# Tuning a two-helix minibinder against 1,4-dihydroxy-6-naphthoate synthase

The target is 1,4-dihydroxy-6-naphthoate synthase from Limnoraphis robusta, or possibly one domain of it: MNTCESLYCQIFLNTELNKSDIIKGLENLLNTKSTGNVIALESVEIELRDNESFEQKLCKEATNRFLYFPYYIEVDPFPEQTQENQIDLVSKILEYSWSSGFEVVASCDYEEQLPNSGGYKQKLT

The starting binder is a 72-residue miniprotein: NRIKKLLLKLKKNIRRNLHQILRAIKHNGRMLKKTDDPEYIAKIISDLIEKIAKQIKLIFKHIEEFIEEVKQ

The binder's first helix runs past the target's Y8, Q10 and F12, with acidic E47, E74 and D76 nearby, and continues toward S107, F66, E111 and Y120. Its second helix lies along the target's stretch from E52 to Y68, which includes the T63–N64 loop.

All structures and outcomes here are computed predictions, and none comes from an experiment. Each step mutates the best binder so far, the incumbent, and is compared with it. A new design takes over only if it ranks higher.

## Around the target's L67 and Y120

Step 1, L22I/A24Y, comes out behind in the prediction. Position 22 has no lasting contact with the target as either residue. At 24, an alanine that only grazes target L67 becomes a tyrosine that rests against it and hydrogen-bonds to target S53. On the second helix, however, binder D47 loses its hydrogen bonds to target T63 and Y68. The large ring may be nudging that helix out of place.

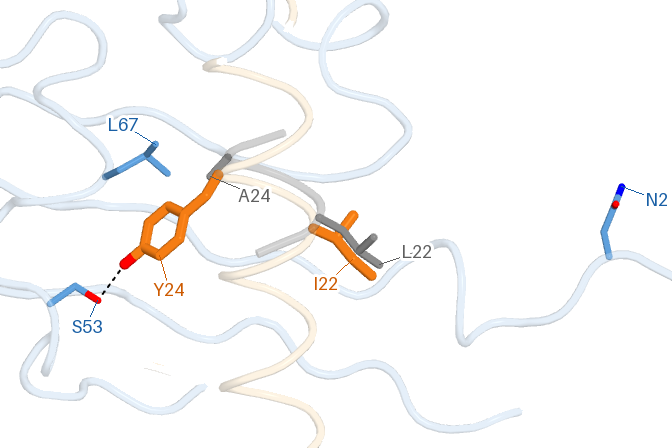
Close-up of A24Y and L22I, with old side chains in gray, new ones in orange, and target N2, S53 and L67 in blue. Only one of the repeated predictions is pictured each time, with dashes for its possible hydrogen bonds; the text goes by what most predictions agree on, which may be fewer bonds.

Step 2 tries K34E/I44L/K51R, which is predicted to be harmless. Binder K34 was only brushing target Y120, so little is lost there, and leucine at 44 sits on target T63 as isoleucine did. Arginine at 51 reproduces the lysine's hydrogen bonds to target S53 and the L67 backbone. The starting design stays.

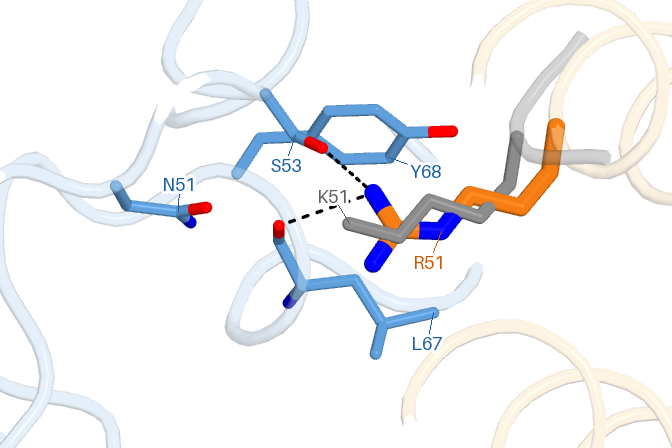
K51R beside target N51, S53, L67 and Y68.

With A24S/R30K in step 3, predicted affinity again holds steady. Serine is nearly as small as alanine and makes the same glancing contact with target L67. Lysine at 30 gives up the arginine's packing on target Y120 and moves its salt bridge from target E111 to E112, so the positive charge still has a partner.

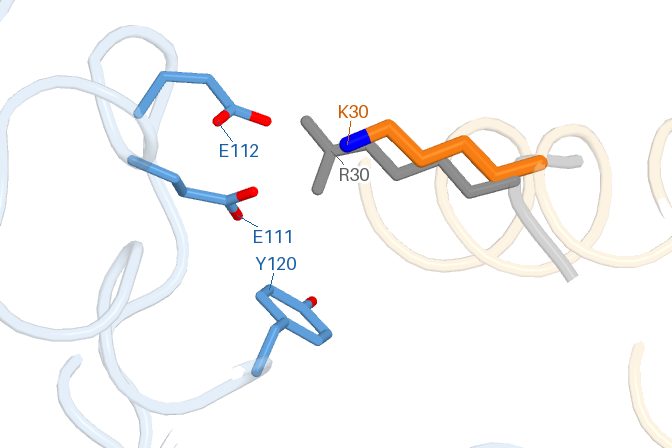
R30K with target E111, E112 and Y120.

Step 4, L48A/K51A, ranks higher and becomes the incumbent. Binder K51 had been hydrogen-bonding to target S53 and the L67 backbone while leaning on L67 and Y68, and the alanine only skims that surface. Position 48 goes from no stable contact to a light touch on target N64. Meanwhile, binder H27 and N28 settle against target N64, and binder Y40 against T63.

Trimming the side chains may let the helices seat differently around this loop, though we cannot tell which mutation matters. A design can give up hydrogen bonds and still improve in the prediction.

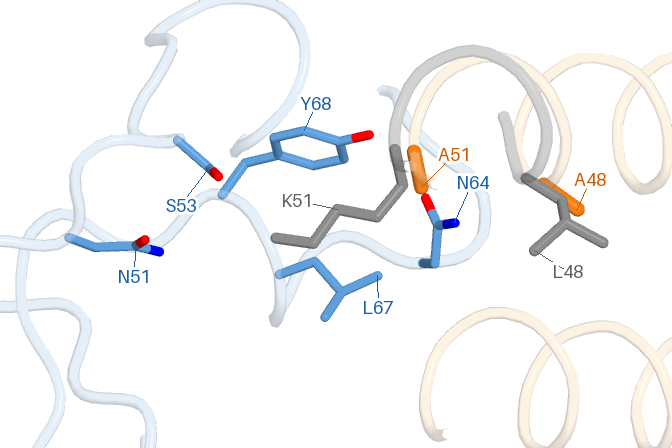
K51A and L48A among target N51, S53, N64, L67 and Y68.

## Polar contacts along both helices

In step 5, H27N/I44R/E50D, predicted affinity decreases. The histidine at 27 spanned target N64, F66 and Y120, whereas the smaller asparagine no longer reaches Y120. Arginine at 44 adds a hydrogen bond to target N64, but binder N28, M31 and Y40 lose their packing on that loop. Aspartate at 50 falls short of target L58. Weaker packing is a plausible cause, with no single mutation clearly responsible.

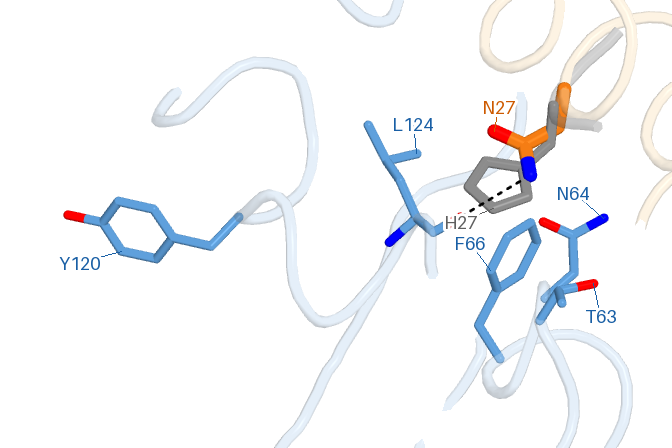
H27N with target T63, N64, F66, Y120 and L124.

Step 6 brings R16K/Q20R/R23N, and the design ranks lower. Binder R16 formed salt bridges with target E47 and E74. The lysine turns to target E52 instead, while remaining near the positive target R49. Arginine at 20 keeps the contacts with target Q10 and F12 and adds N51 and Y72. Asparagine at 23 still bonds to target S107 but drops the salt bridges to D109 and E111. Lost charge pairing at 16 or 23 could explain the result.

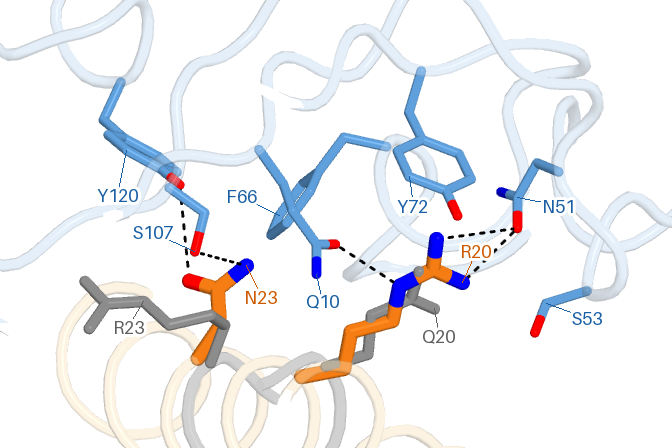
R23N and Q20R with target Q10, N51, S53, F66, Y72, S107 and Y120.

D47S/E50V/K54R, step 7, comes out level with the incumbent. Serine at 47 still touches target T63 but lacks the aspartate's hydrogen bonds to the loop. Valine at 50 removes a negative charge from beside target E55, and arginine at 54 swaps a salt bridge with that same glutamate for a bond to the target's S53 backbone. Either these effects cancel or each is small.

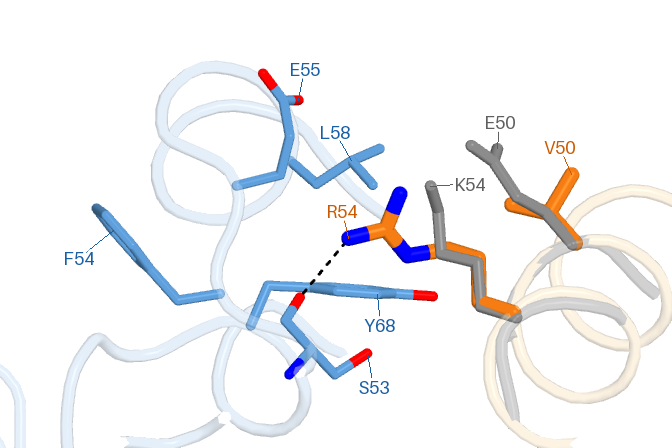
K54R and E50V near target S53, F54, E55, L58 and Y68.

Step 8 is R15K/N28H/A51L, with no real shift in predicted affinity. Lysine at 15 does the arginine's job, lying on target Y8 and pairing with D76. Histidine at 28 loses the hydrogen bond to target N64 but packs against both it and T63. Leucine at 51 fills out the contact with target L67 and Y68, so this position seems to have room for more than alanine.

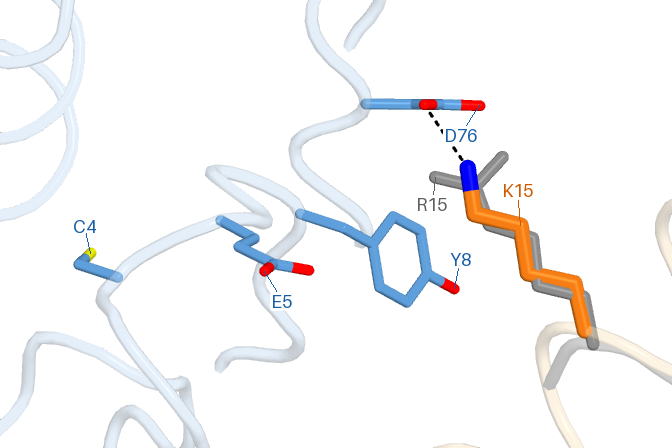
R15K beside target C4, E5, Y8 and D76.

The prediction treats step 9, N28F/D47E/L58K, as harmless. Phenylalanine at 28 replaces the hydrogen bond to target N64 with packing on N64 and L67. Glutamate at 47 preserves the aspartate's bonds to target T63, and lysine at binder position 58 lies against target E52 just as leucine did. The same surfaces stay covered by different side chains.

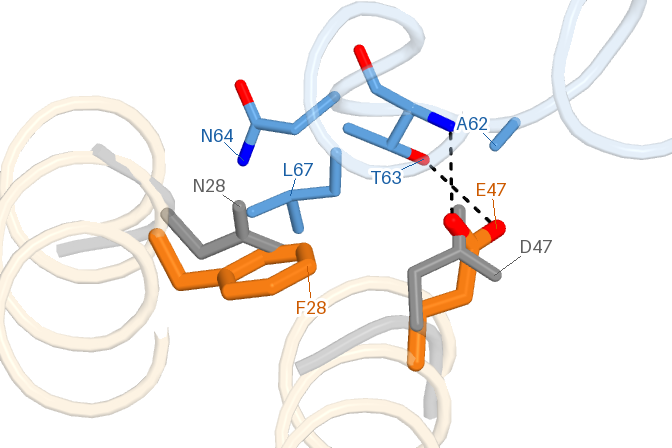
D47E and N28F with target A62, T63, N64 and L67.

## The surface around the target's S107

Step 10, R23Q/K54D, ranks alongside the incumbent. Glutamine at 23 keeps the hydrogen bond to target S107 but loses the arginine's links to C108, D109 and E111. Binder K26 picks up the C108 backbone and E111, which may compensate. At 54, reversing the charge exchanges a salt bridge with target E55 for a hydrogen bond to Y68.

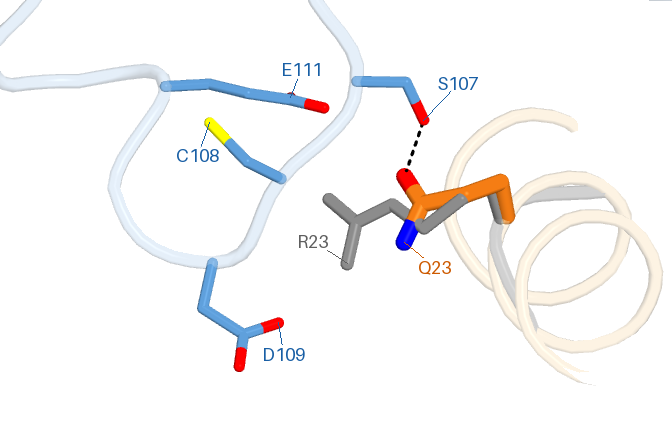
R23Q facing target S107, C108, D109 and E111.

Q20H/R23T follows in step 11, and predicted affinity is about unchanged. Histidine at 20 loses the hydrogen bond to target Q10 and rests on the aromatic F12 and Y72. Threonine at 23 bonds to target S107 and tucks against F66 and L67, with binder K26 again covering C108 and E111. Arginine looks dispensable at 23, which shifts suspicion for step 6 somewhat toward R16K.

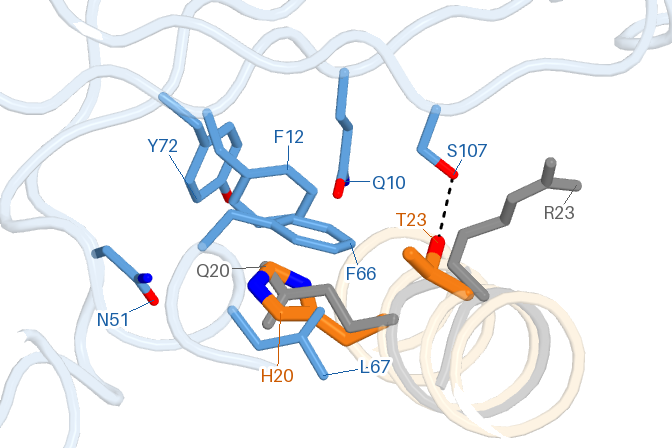
R23T and Q20H with target Q10, F12, N51, F66, L67, Y72 and S107.

Step 12, R23E/H27F/K43R, comes out ahead in the prediction, and all three mutations join L48A/K51A in the new incumbent. Glutamate at 23 gives up the arginine's salt bridges, but it packs on target F66 and L67 and hydrogen-bonds to both S107 and Y120. It sits near the like-charged target E111, which binder K26 may help offset.

Phenylalanine at 27 loses the histidine's bond to the target's T63 backbone, keeps the packing on N64, F66 and Y120, and also reaches K123. A nonpolar ring is a natural match for this partly aromatic patch. Arginine at 43 repeats the lysine's contacts with target E61 and T63. Positions 23 and 27 therefore look like the source of the gain, although neither is tested alone.

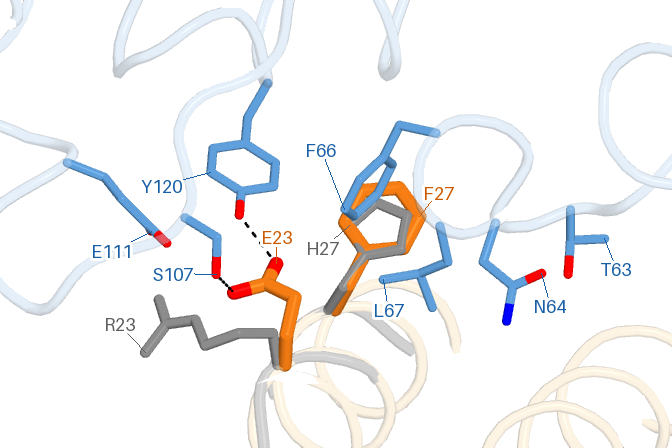
R23E and H27F with target T63, N64, F66, L67, S107, E111 and Y120.

## The T63 loop and the F12 patch

In step 13, M31Q/R43K is predicted to be harmless. Glutamine at 31 lets go of target T63, where methionine had packed, while binder N28 gains a hydrogen bond to it. Restoring lysine at 43 preserves the contacts with target T63 and the E61 backbone. This supports the idea that K43R contributed little in step 12.

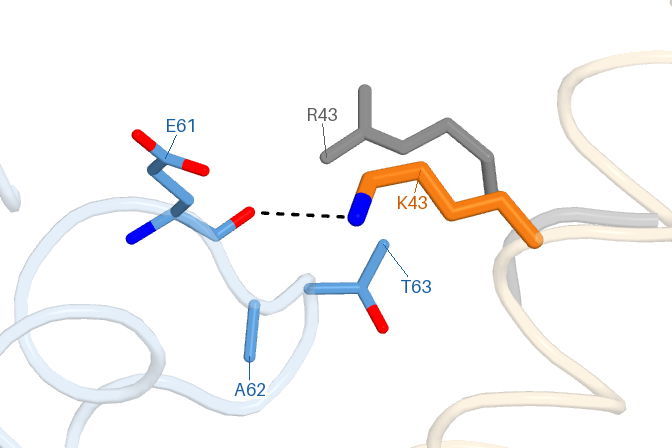
R43K next to target E61, A62 and T63.

Step 14, E50L/A51V/L58I, ends in a predicted tie. Leucine at 50 stays on target L58 without placing a negative charge near E55. Valine at 51 packs on target L67 and Y68, where the alanine had a backbone hydrogen bond to Y68. Isoleucine at binder position 58 still meets target E52. Adding hydrophobic surface along this helix brings no visible reward.

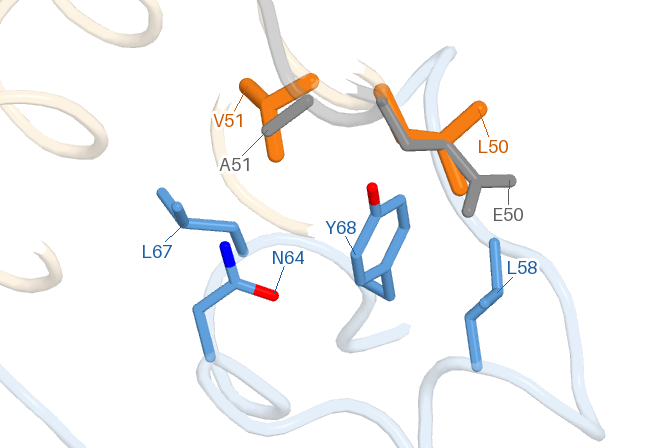
A51V and E50L with target L58, N64, L67 and Y68.

Step 15 introduces Q20L/A48H, and predicted affinity decreases sharply. Leucine at 20 cannot make the glutamine's hydrogen bond to target Q10, and packs on F12 and L67 instead. Histidine at 48 presses on target N64, which alanine only grazed. Binder E23 also loses its packing on target F66 and L67. Since step 11 tolerated losing the Q10 bond, crowding at 48 is a reasonable suspect, though the leucine could also be responsible.

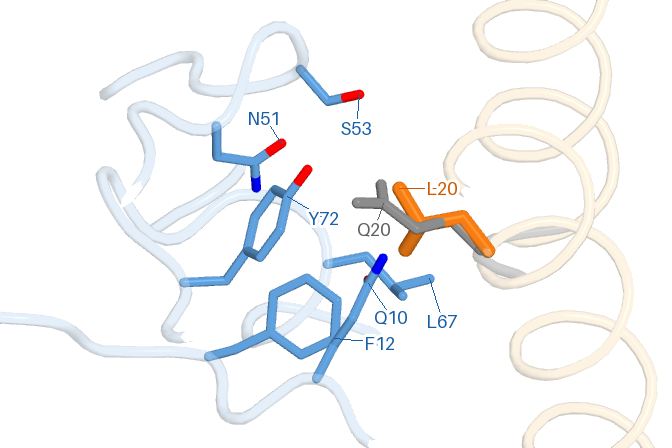
Q20L among target Q10, F12, N51, S53, L67 and Y72.

A24Q/I44F/D47E, in step 16, is predicted to be harmful. Glutamine at 24 reaches in to bond with target N64 and lean on L67, and phenylalanine at 44 turns a light touch on target T63 into firm contact. But binder N28 loses its hold on N64, and binder M31 leaves T63. Glutamate at 47 keeps the T63 bonds, as it did without penalty in step 9. The extra bulk at 24 or 44 may be displacing existing contacts.

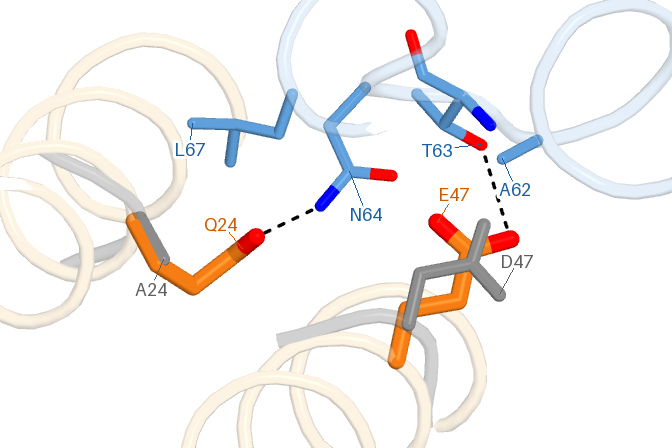
D47E and A24Q with target A62, T63, N64 and L67.

Step 17, Q20V/E50V/A51F, ranks neither higher nor lower. Valine at 20 retains the packing on target F12 without the Q10 bond. Valine at 50 only brushes target Y68, and even phenylalanine fits at 51, against target L67 and Y68. A nonpolar residue can evidently serve at 20, which adds to the case against A48H in step 15.

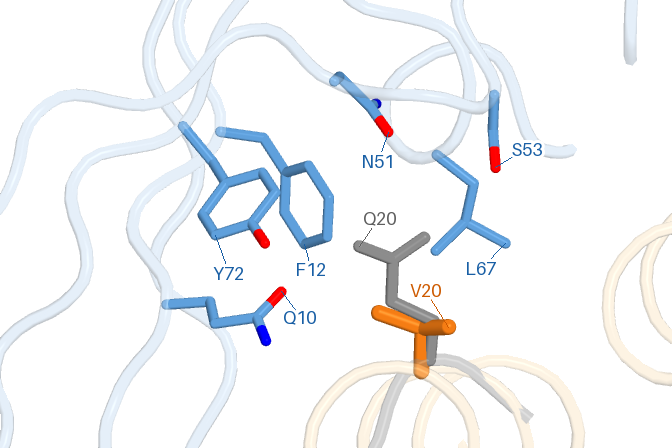
Q20V with target Q10, F12, N51, S53, L67 and Y72.

## Around the target's Y8 and Q10

For step 18, R15L/E50G, predicted affinity stays about where it was. Leucine at 15 abandons both target Y8 and the salt bridge to D76, but binder K12 pairs with D76 in its place. Glycine at 50 removes the packing on target L58 along with the likely repulsion from E55. As with K26 earlier, a neighboring lysine appears to cover for a lost arginine.

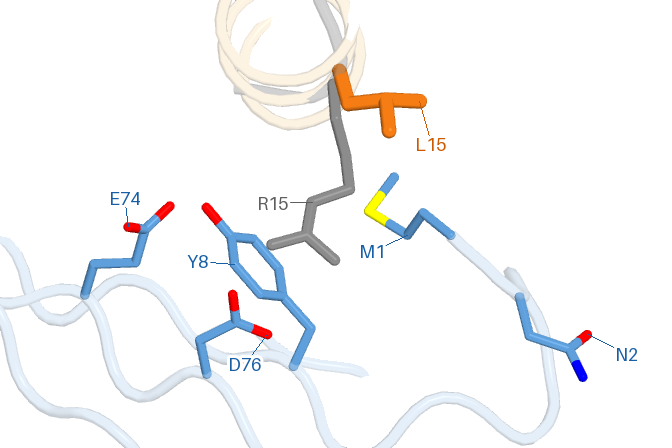
R15L near target M1, N2, Y8, E74 and D76.

Step 19, Q20K/E50Q/E64D, comes out even in the prediction. Lysine at 20 keeps the glutamine's contacts with target Q10 and F12, and adds packing and a hydrogen bond at Y72. Glutamine at 50 holds the contact with target L58 without the charge, and binder position 64 stays off the interface. The added contacts do not explain the flat result, and the incumbent remains.

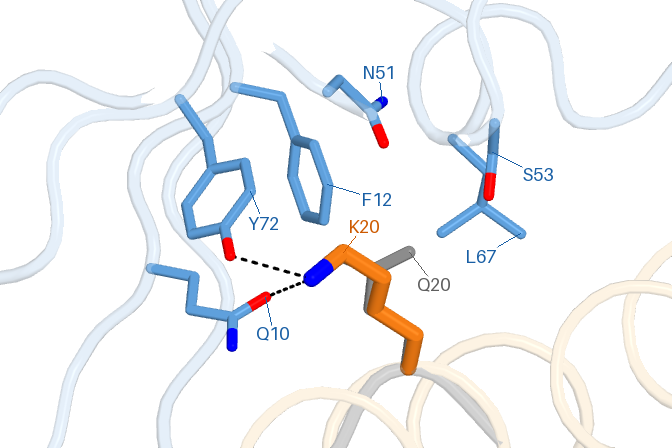
Q20K with target Q10, F12, N51, S53, L67 and Y72.

## What this target wants

The best design is the one from step 12, carrying R23E/H27F/K43R/L48A/K51A. It ranks far higher than the starting binder, and its interface is predicted with confidence.

Its sequence is: NRIKKLLLKLKKNIRRNLHQILEAIKFNGRMLKKTDDPEYIARIISDAIEAIAKQIKLIFKHIEEFIEEVKQ

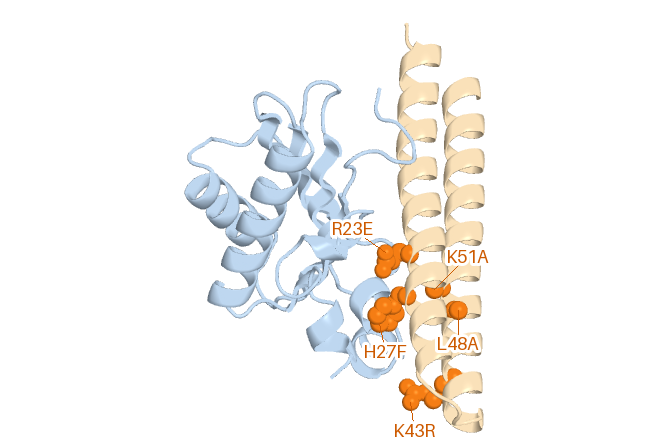
The whole final complex, with the target in pale blue, the binder in pale orange, and side chains that differ from the start as orange spheres.

The predictions favor a first helix that fits closely against the target's F66, S107 and Y120. The best combination has an aromatic ring at binder position 27 and a hydrogen-bonding side chain at 23, here phenylalanine and glutamate, with binder K26 and R30 pairing with target E111. Binder R16, which bridges target E47 and E74, is worth keeping, since its only replacement came in a design that ranked lower. Binder H19, against target Y8, Q10 and S107, was never varied. Position 20 packs on target F12 and accepts several chemistries.

On the second helix, the predictions favor leaving room for the target's T63–N64 loop, with alanine at binder position 48 and a modest aliphatic residue at 44. Aspartate or glutamate at 47 hydrogen-bonds to target T63, although serine is tolerated. Position 51 accepts nonpolar side chains from alanine to phenylalanine, and binder positions 15, 50, 54 and 58 are also forgiving.

The main things to avoid are large side chains at binder positions 24, 44 and 48, and a smaller polar residue at 27. These changes always came with other mutations, so the blame is inferred. Still, the designs that ranked lower all made new contacts while losing old ones, so a mutation is best judged by its effect on the whole predicted interface.